# A nanobody against a nucleotidyltransferase domain

The target, a nucleotidyltransferase domain-containing protein from Pseudomonadota: MDINEIRDVVLAWAKTEELLLKVWLFGSRVRGTERSDSDIDIAVEVQTLAGDSSAWTTFMFEKPRLQKAIEALLPMEVQLEWYGGPEETPTIHAALFERSMLIYERA

The starting nanobody: QVQLAETGGGLVQPGGARTLSCAASESVSSFRSMGWYRQAPGKPRELVAEISRDGSLKYGDSLKGRFTISRDNAANTVNLQMNNLAPEDTALYYCNAVLRINGRWYGYWGQGTQVTVSS

The two are predicted to dock like this:
């Protein structure tokens, strides 16, 4: 499955998830340096659900469900990462700024 | 890797008190934060209490001073003192911990301990 096919699957999935505010693809598959067995790296910005202390806490509790759902639609393993901006997630921020595909943004 | 174990749940009478404890496999002072959530059947989860590494506290909006969180470094636990319990407090209570290393975030939670307040 090439990156364009992965993009289309992830976009369709993102549209089904009210929690998701933004979704990026990044990592080796976007850079074109992947091995055949490489994961797909997906970063998400999420809303904070009522009763959660922060967007990170929402992501922490929802990650198992989100990861299971998208892994069911793709033939490779998914690295699902939280993006909380440059201060909270500087490593993810650097990776997204270097090279990524913003594939979904909620209106 | 990190393991959290809750104790102290059970059946309690209305108006009663109970202390929940969360034991961690790592030093409780090493986490960015630790806290308690609860979930009752048919309801969304909600924050009960959170203690940050620097000692800052946060409580859920509906709890209004009935619950107190503390960190006990000697016992290596984070504890929740619950007072004046009501049937509305019946829920699964579970501990969570947040670790932030080199800008990466990790979250952990236990299996939970049931608190049941008789109606």
């Amino acid at each position: 499955m090439d990156i364009n096919e992965i993009r289309d699957v992830v976009l369709a999935w993102a549209k089904t998830e009210e929690l998701l505010l933004k979704v990026w693809l990044f990592g080796s598959r976007v850079r074109g340096t992947e091995r055949s067995d490489s994961d797909i790296d997906i970063a998400v910005e999420v809303q904070t659900l009522a009763g959660d202390s922060s967007a990170w806490t929402t992501f922490m509790f929802e990650k198992p469900r989100l990861q299971k759902a998208i892994e069911a639609l793709l033939p490779m393993e998914v690295q699902l990462e939280w993006y909380g901006g440059p201060e909270e997630t500087p490593t993810i921020h650097a990776a997204l700024f270097e090279r990524s595909m913003l594939i979904y943004e909620r209106a | 890797q990190v393991q959290l174990a809750e104790t102290g749940g059970g059946l309690v009478q209305p108006g009663g008190a109970r202390t929940l404890s969360c034991a961690a496999s790592e030093s409780v002072s090493s986490f960015r934060s630790m806290g308690w959530y609860r979930q009752a059947p048919g309801k969304p989860r909600e924050l009960v209490a959170e203690i940050s590494r620097d000692g800052s506290l946060k409580y859920g909006d509906s709890l209004k001073g009935r619950f107190t969180i503390s960190r006990d470094n000697a016992a290596n636990t984070v504890n929740l003192q619950m007072n004046n319990l009501a049937p509305e407090d019946t829920a699964l209570y579970y501990c969570n911990a947040v670790l932030r290393i080199n800008g990466r975030w990790y979250g952990y939670w236990g299996q939970g301990t049931q608190v049941t307040v008789s109606s």

The site centers on a target helix bearing W56, T57, M60 and F61, flanked by the loop from G51 to S53, a strand carrying E81 and W82, and the stretch from E88 to I92. The binder's framework holds the first loop and F61, while its CDR3 reaches across W56 toward E88.

Every structure and verdict here comes from computation, not from measured binding. Numbering runs sequentially along each chain, without an antibody scheme. All edits are to the binder, and each candidate is compared with its parent, the best design so far.

## CDR3 along the W56 helix

The first candidate changes R to H at position 32, G to M at 107 and Y to Q at 108, and is predicted to destabilize the complex severely. No reliable binding mode emerges. In the parent, R32 forms a salt bridge with target E88, while G107 and Y108 graze the helix. The blame cannot yet be divided.

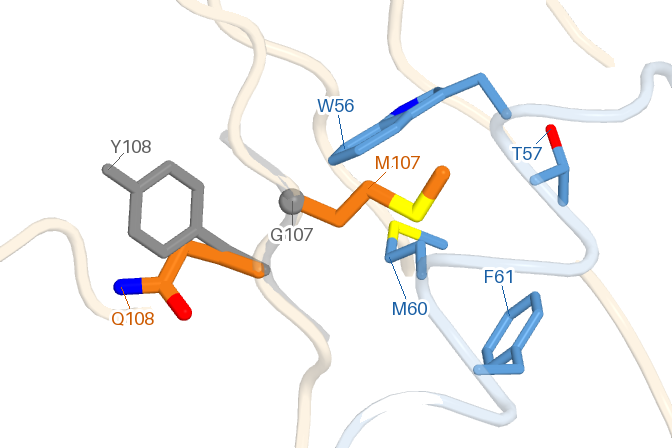
G to M at 107 and Y to Q at 108, laid onto the parent's pose near target W56, T57, M60 and F61, with old side chains gray, new ones orange and target residues blue. Throughout, dashed lines are the polar contacts of just the one model drawn; the text goes by what most predictions agree on, which may be fewer bonds.

Changing W to I at position 105 and Y to L at 106 is expected to hurt badly, leaving the binder's placement uncertain. The parent's W105 lies against target W56, W82 and E88 and hydrogen-bonds to the E88 backbone, a bond isoleucine's side chain cannot make. Y106 only brushes W56.

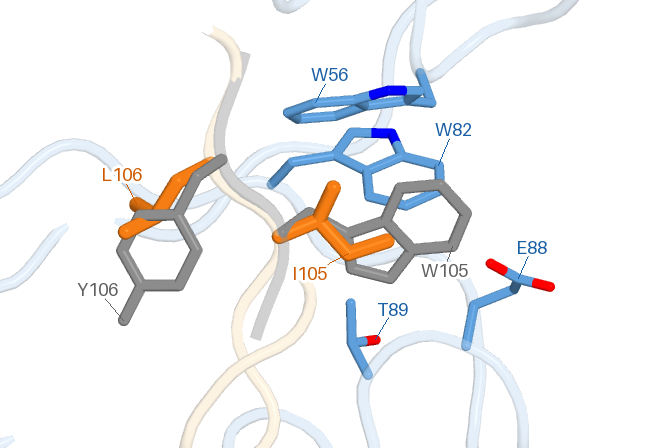
W to I at 105 and Y to L at 106, with target W56, W82 and E88.

V to F at position 98, in CDR3, scores below the parent. Valine touches target W56, whereas the ring also reaches T57 and M60, and binder L47 gains contact with target S53. These added contacts do not explain the decline.

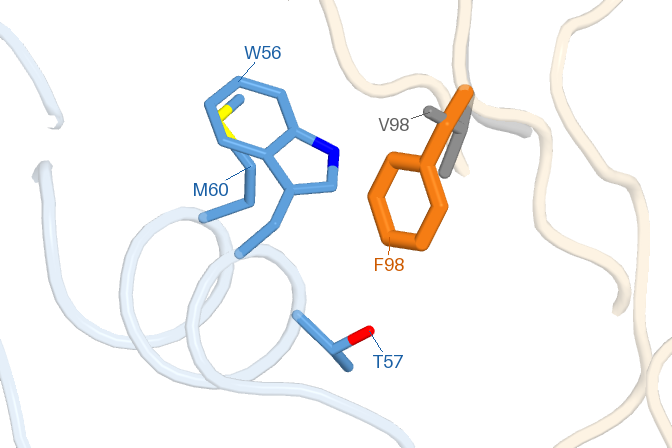
V to F at 98, with target W56, T57 and M60.

On its own, G to M at position 107 is computed to be strongly unfavorable, with no dependable pose. Glycine sits close to target W56 and M60, so there may be no room for a side chain, or the loop may need glycine's flexibility. This edit could suffice to explain the first candidate.

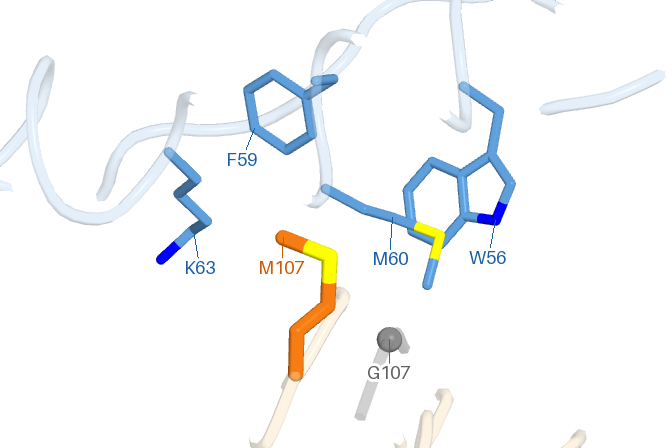
G to M at 107, with target W56, F59, M60 and K63.

A candidate with G to M at position 103, Y to D at 106 and G to S at 107 scores far below the parent and cannot be placed reliably. All three original residues touch the target only lightly. Losing G107 is again a suspect, though not an isolated one.

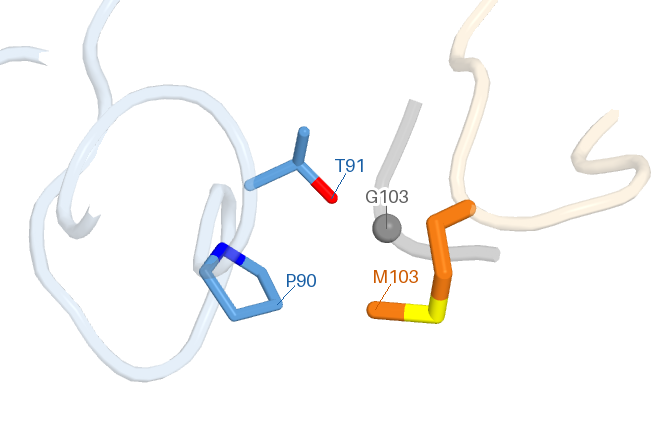
G to M at 103, laid onto the parent's pose near target P90 and T91.

Y to L at position 106 alone is predicted to be very harmful, and no trustworthy complex forms. The tyrosine's faint contact with target W56 hardly accounts for this; it may instead support the shape of CDR3.

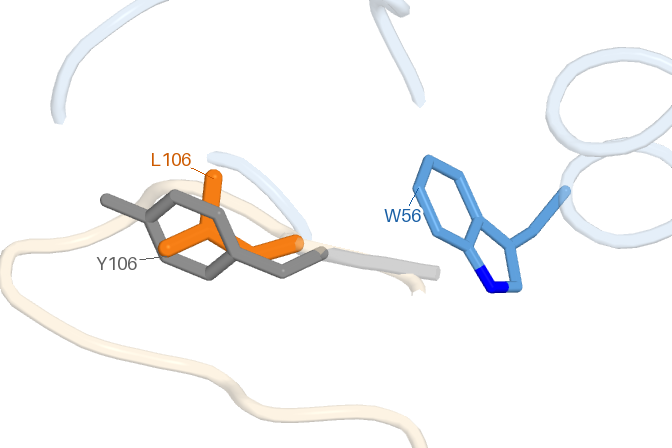
Y to L at 106, with target W56.

## The CDR3 tip and target residues 88 to 92

G to D at position 103 is predicted to stabilize the complex. Glycine merely skirts target E88, T89 and P90, whereas aspartate rests against P90 and T91 and hydrogen-bonds to T91. A side chain here apparently reaches surface that glycine leaves unused. This candidate becomes the parent.

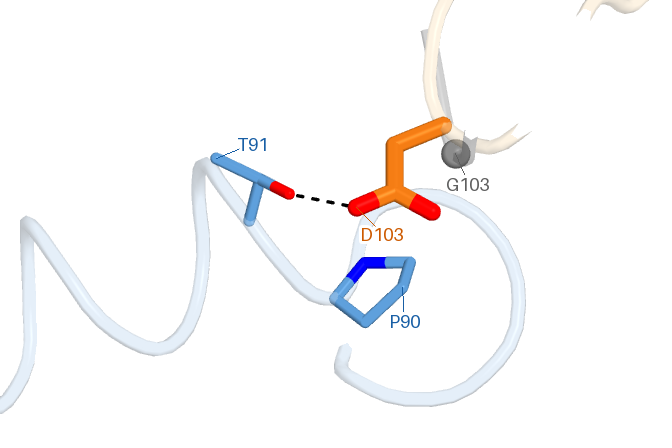
G to D at 103, with target P90 and T91.

Combining V to L at position 98, D to I at 103 and G to P at 107 is expected to hurt greatly. The pose becomes unreliable. Isoleucine cannot reproduce aspartate's side-chain bond to target T91, but replacing the flexible G107 with rigid proline is also a plausible cause.

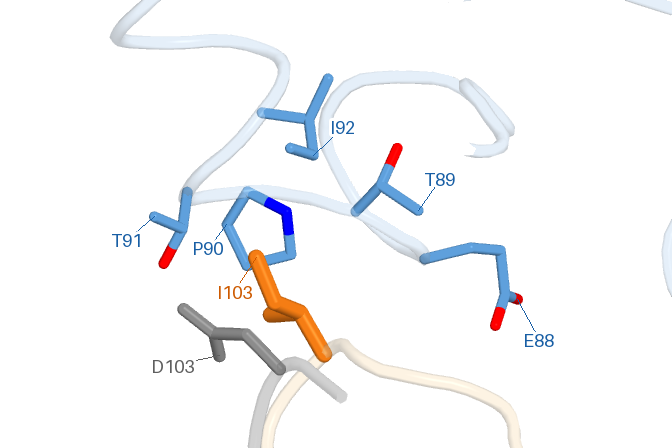
D to I at 103, laid onto the parent's pose near target residues E88 to I92.

## CDR3 between the helix and the E81 strand

L to N at position 99, R to M at 100 and W to S at 105 together score below the parent. Methionine trades arginine's salt bridge and backbone bonds around target E88 for nonpolar contact with W56, W82 and T89. Serine gives up tryptophan's contacts with W82 and E88, but hydrogen-bonds to W56, touches M60 and makes a backbone bond with E81. N99 just reaches W56, while binder Y37 loosens its hold on target D52 and S53. The new arrangement seems not to repay these losses.

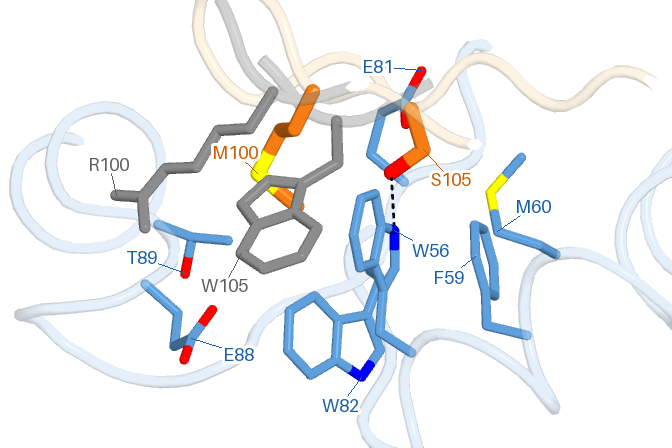
W to S at 105 and R to M at 100, with target W56, M60, E81, W82 and E88.

D to Q at position 103 with R to D at 104 is computed to be unfavorable. Glutamine still touches target P90 and hydrogen-bonds to T91, but position 104 loses its slight contact with E81. An acid near that glutamate may be repelled, although neither edit is tested separately.

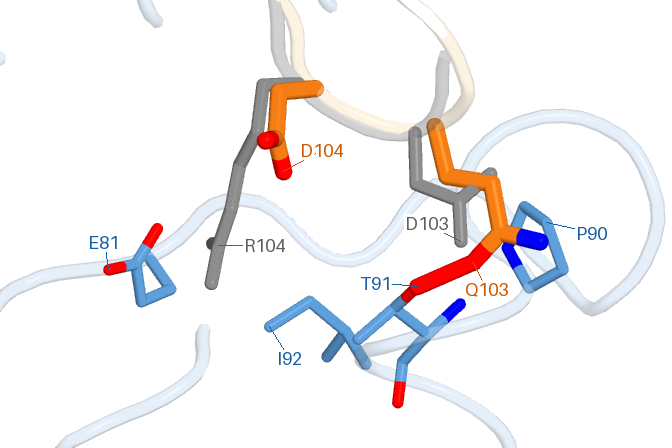
D to Q at 103 and R to D at 104, with target E81, P90 and T91.

R to M at position 100 and W to S at 105, this time with L99 kept, are predicted to destabilize the complex sharply. Both side chains that hold target E88 are gone, and no credible pose remains. The same pair does yield a pose alongside N99, suggesting that asparagine helps the loop accommodate them.

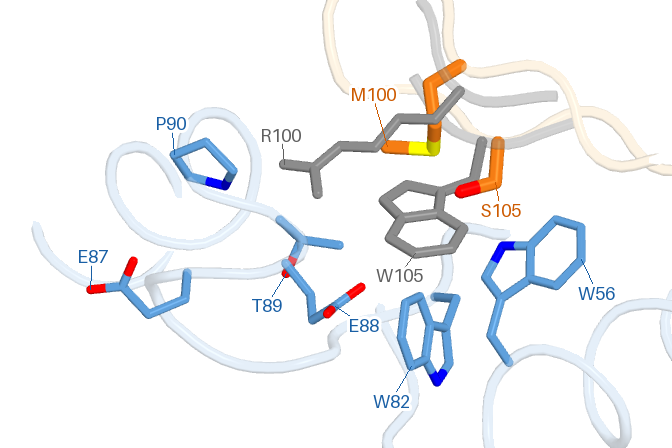
W to S at 105 and R to M at 100, with target W56, W82, E87 and E88.

V to F at position 98, L to N at 99 and W to S at 105 together score far above the parent. F98 spreads over target W56, T57, M60 and F61. S105 hydrogen-bonds to W56 and makes backbone bonds with K63 and E81, while N99 only grazes W56. Binder R100 keeps its salt bridge to E88 and now lies against W56 and W82, as tryptophan did before.

Phenylalanine scores poorly as a lone edit in the starting design, so the gain probably depends on the combination, with a smaller residue at 105 letting the loop repack. All three edits are carried forward.

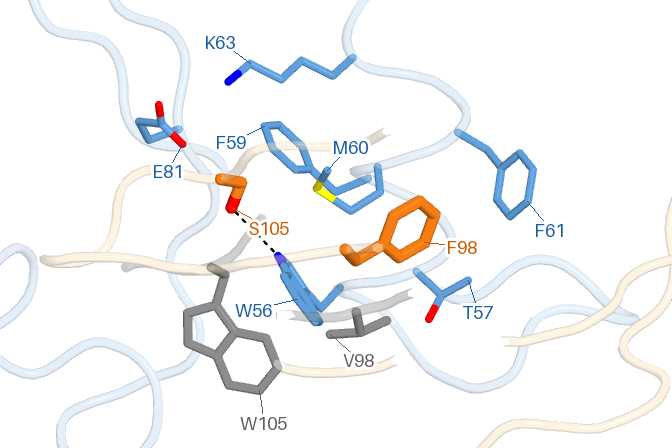
W to S at 105 and V to F at 98, with target W56, M60, F61, K63 and E81.

## CDR1 and CDR3 around W56

S to L at position 33, in CDR1, together with S to N at 105 is predicted to be helpful. Leucine makes firm contact with target W56, which serine scarcely reaches. Asparagine retains the earlier bonds at 105, adds a side-chain hydrogen bond to E81 and touches F59. Either could contribute, and both pass into the new parent.

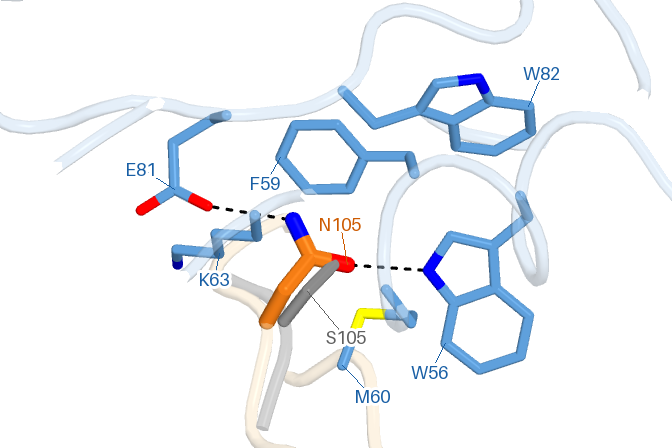
S to N at 105, with target W56, F59, M60, K63 and E81.

L to T at position 33 is expected to hurt. The shorter, more polar threonine hardly meets target W56, and binder N105 loses its contacts with target F59 and K63. Leucine's reach to the indole ring may help seat the neighboring loop.

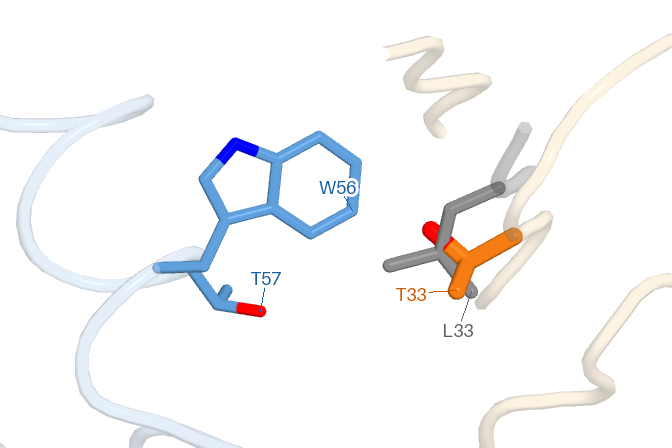
L to T at 33, with target W56 and T57.

Reverting N to L at position 99 is computed to be unfavorable. Both residues only skim target W56, yet binder N105 loses its hydrogen bonds to target K63 and E81. N99 therefore seems to act indirectly, by shaping CDR3.

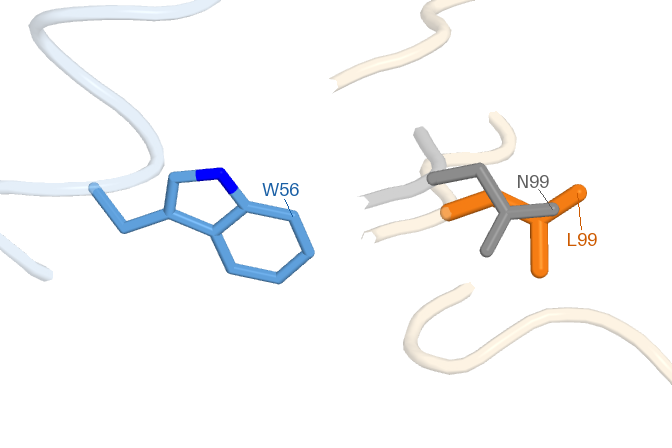
N to L at 99, with target W56.

E to S at position 50, R to V at 100 and N to E at 105 are predicted to be very harmful together, and leave no convincing pose. In the parent, E50 in CDR2 hydrogen-bonds to target S53 and R100 pairs with E88. Besides removing these side chains, the edits put an acid where N105 bonds to E81, inviting repulsion.

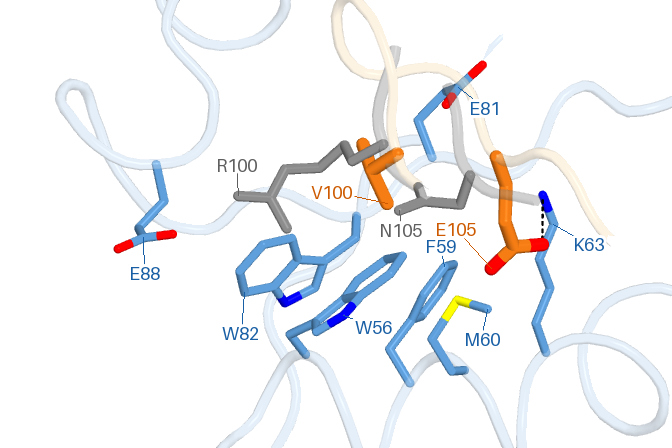
N to E at 105 and R to V at 100, with target W56, E81, W82 and E88.

L to I at position 33, N to S at 102 and Y to F at 106 score far below the parent. Isoleucine loses leucine's contact with target W56, the other two positions lose light contacts with T91 and M60, and binder N105 loses its side-chain bond to E81. Even conservative swaps may disturb this fit, though no single culprit is established.

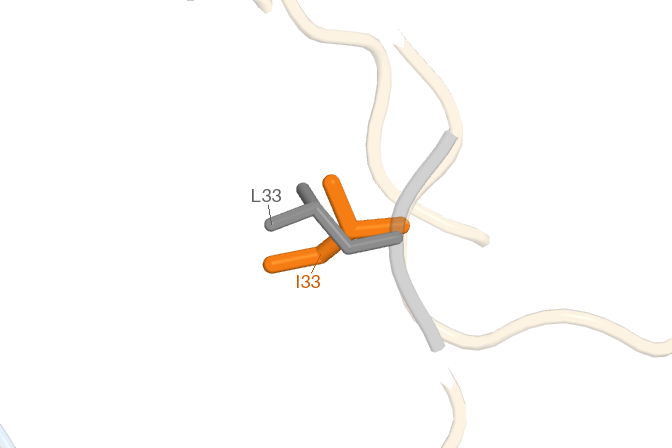
L to I at 33, with the parent laid onto the new pose and no target residue near enough to draw.

## CDR3 beside E88 and T91

D to L at position 103 is predicted to be harmless, scoring about level with the parent. By now aspartate touches target T89, T91 and I92 and bonds to the backbone of the last two. Leucine drops those bonds but still lies against T91 and I92, so filling the space may matter more than charge. The parent keeps D103.

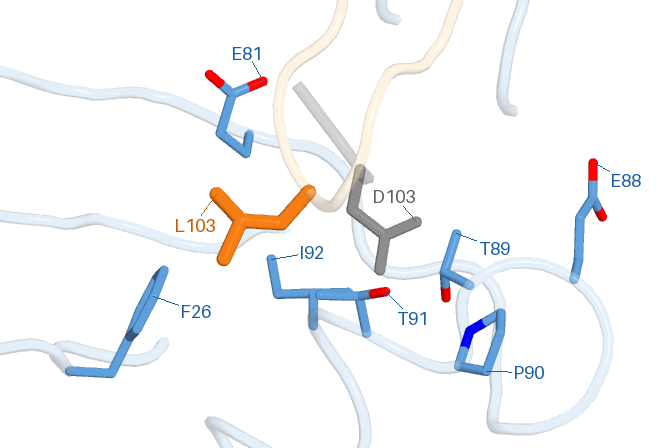
D to L at 103, with target T89, T91 and I92.

N to F at position 99, R to Q at 100 and N to R at 105 are computed to be strongly unfavorable. R105 takes over the salt bridge to target E88 and the contact with W82, while Q100 only brushes E88. However, asparagine's bonds to W56, K63 and E81 vanish, and binder R32, L33 and F99 have no steady contact with W56. Relocating the charge apparently cannot replace that network.

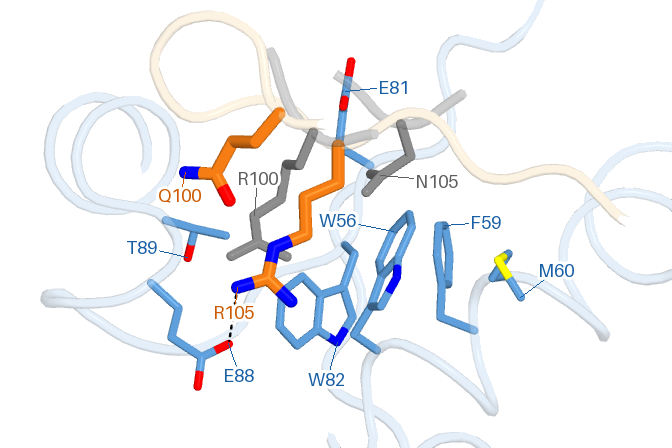
N to R at 105 and R to Q at 100, with target W56, E81, W82 and E88.

## The whole interface

The best design is the candidate that introduces L33 and N105, and it also carries F98, N99 and D103. It scores far above the start, with a confidently predicted interface.

Its sequence: QVQLAETGGGLVQPGGARTLSCAASESVSSFRLMGWYRQAPGKPRELVAEISRDGSLKYGDSLKGRFTISRDNAANTVNLQMNNLAPEDTALYYCNAFNRINDRNYGYWGQGTQVTVSS

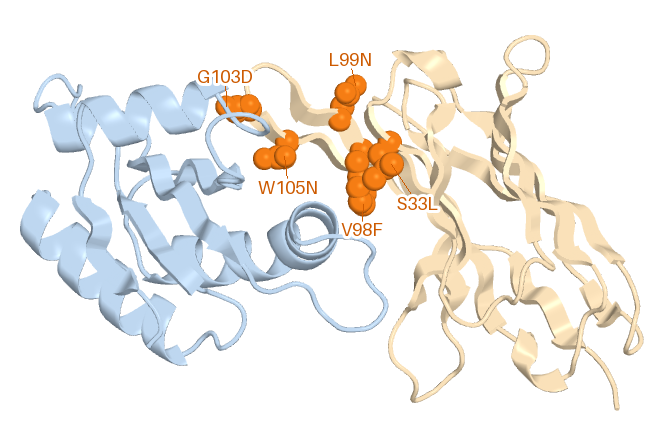
The final complex, with the target pale blue, the binder pale orange and side chains that differ from the start as orange spheres.

The predictions favor a binder that surrounds target W56, using leucine at 33, phenylalanine at 98 and arginine at 100, which also pairs with target E88. Phenylalanine pays off only in company with asparagine at 99 and a small polar residue at 105, where asparagine bonds to target W56, K63 and E81. Position 103 benefits from a side chain against target T91, with aspartate and leucine about equal in the final setting. The framework supplies the remaining grip: Y37, R45 and L47 on the target's G51 to S53 loop, helped by E50 and K58 of CDR2, and Y94 and W109 on target F61.

The same predictions argue for keeping G107 and Y106 despite their sparse contacts, and against threonine at 33 or a return to leucine at 99. With less certainty, since these edits occur only in groups, they also discourage isoleucine at 33, replacing R100, and placing acids at 104 or 105 beside target E81.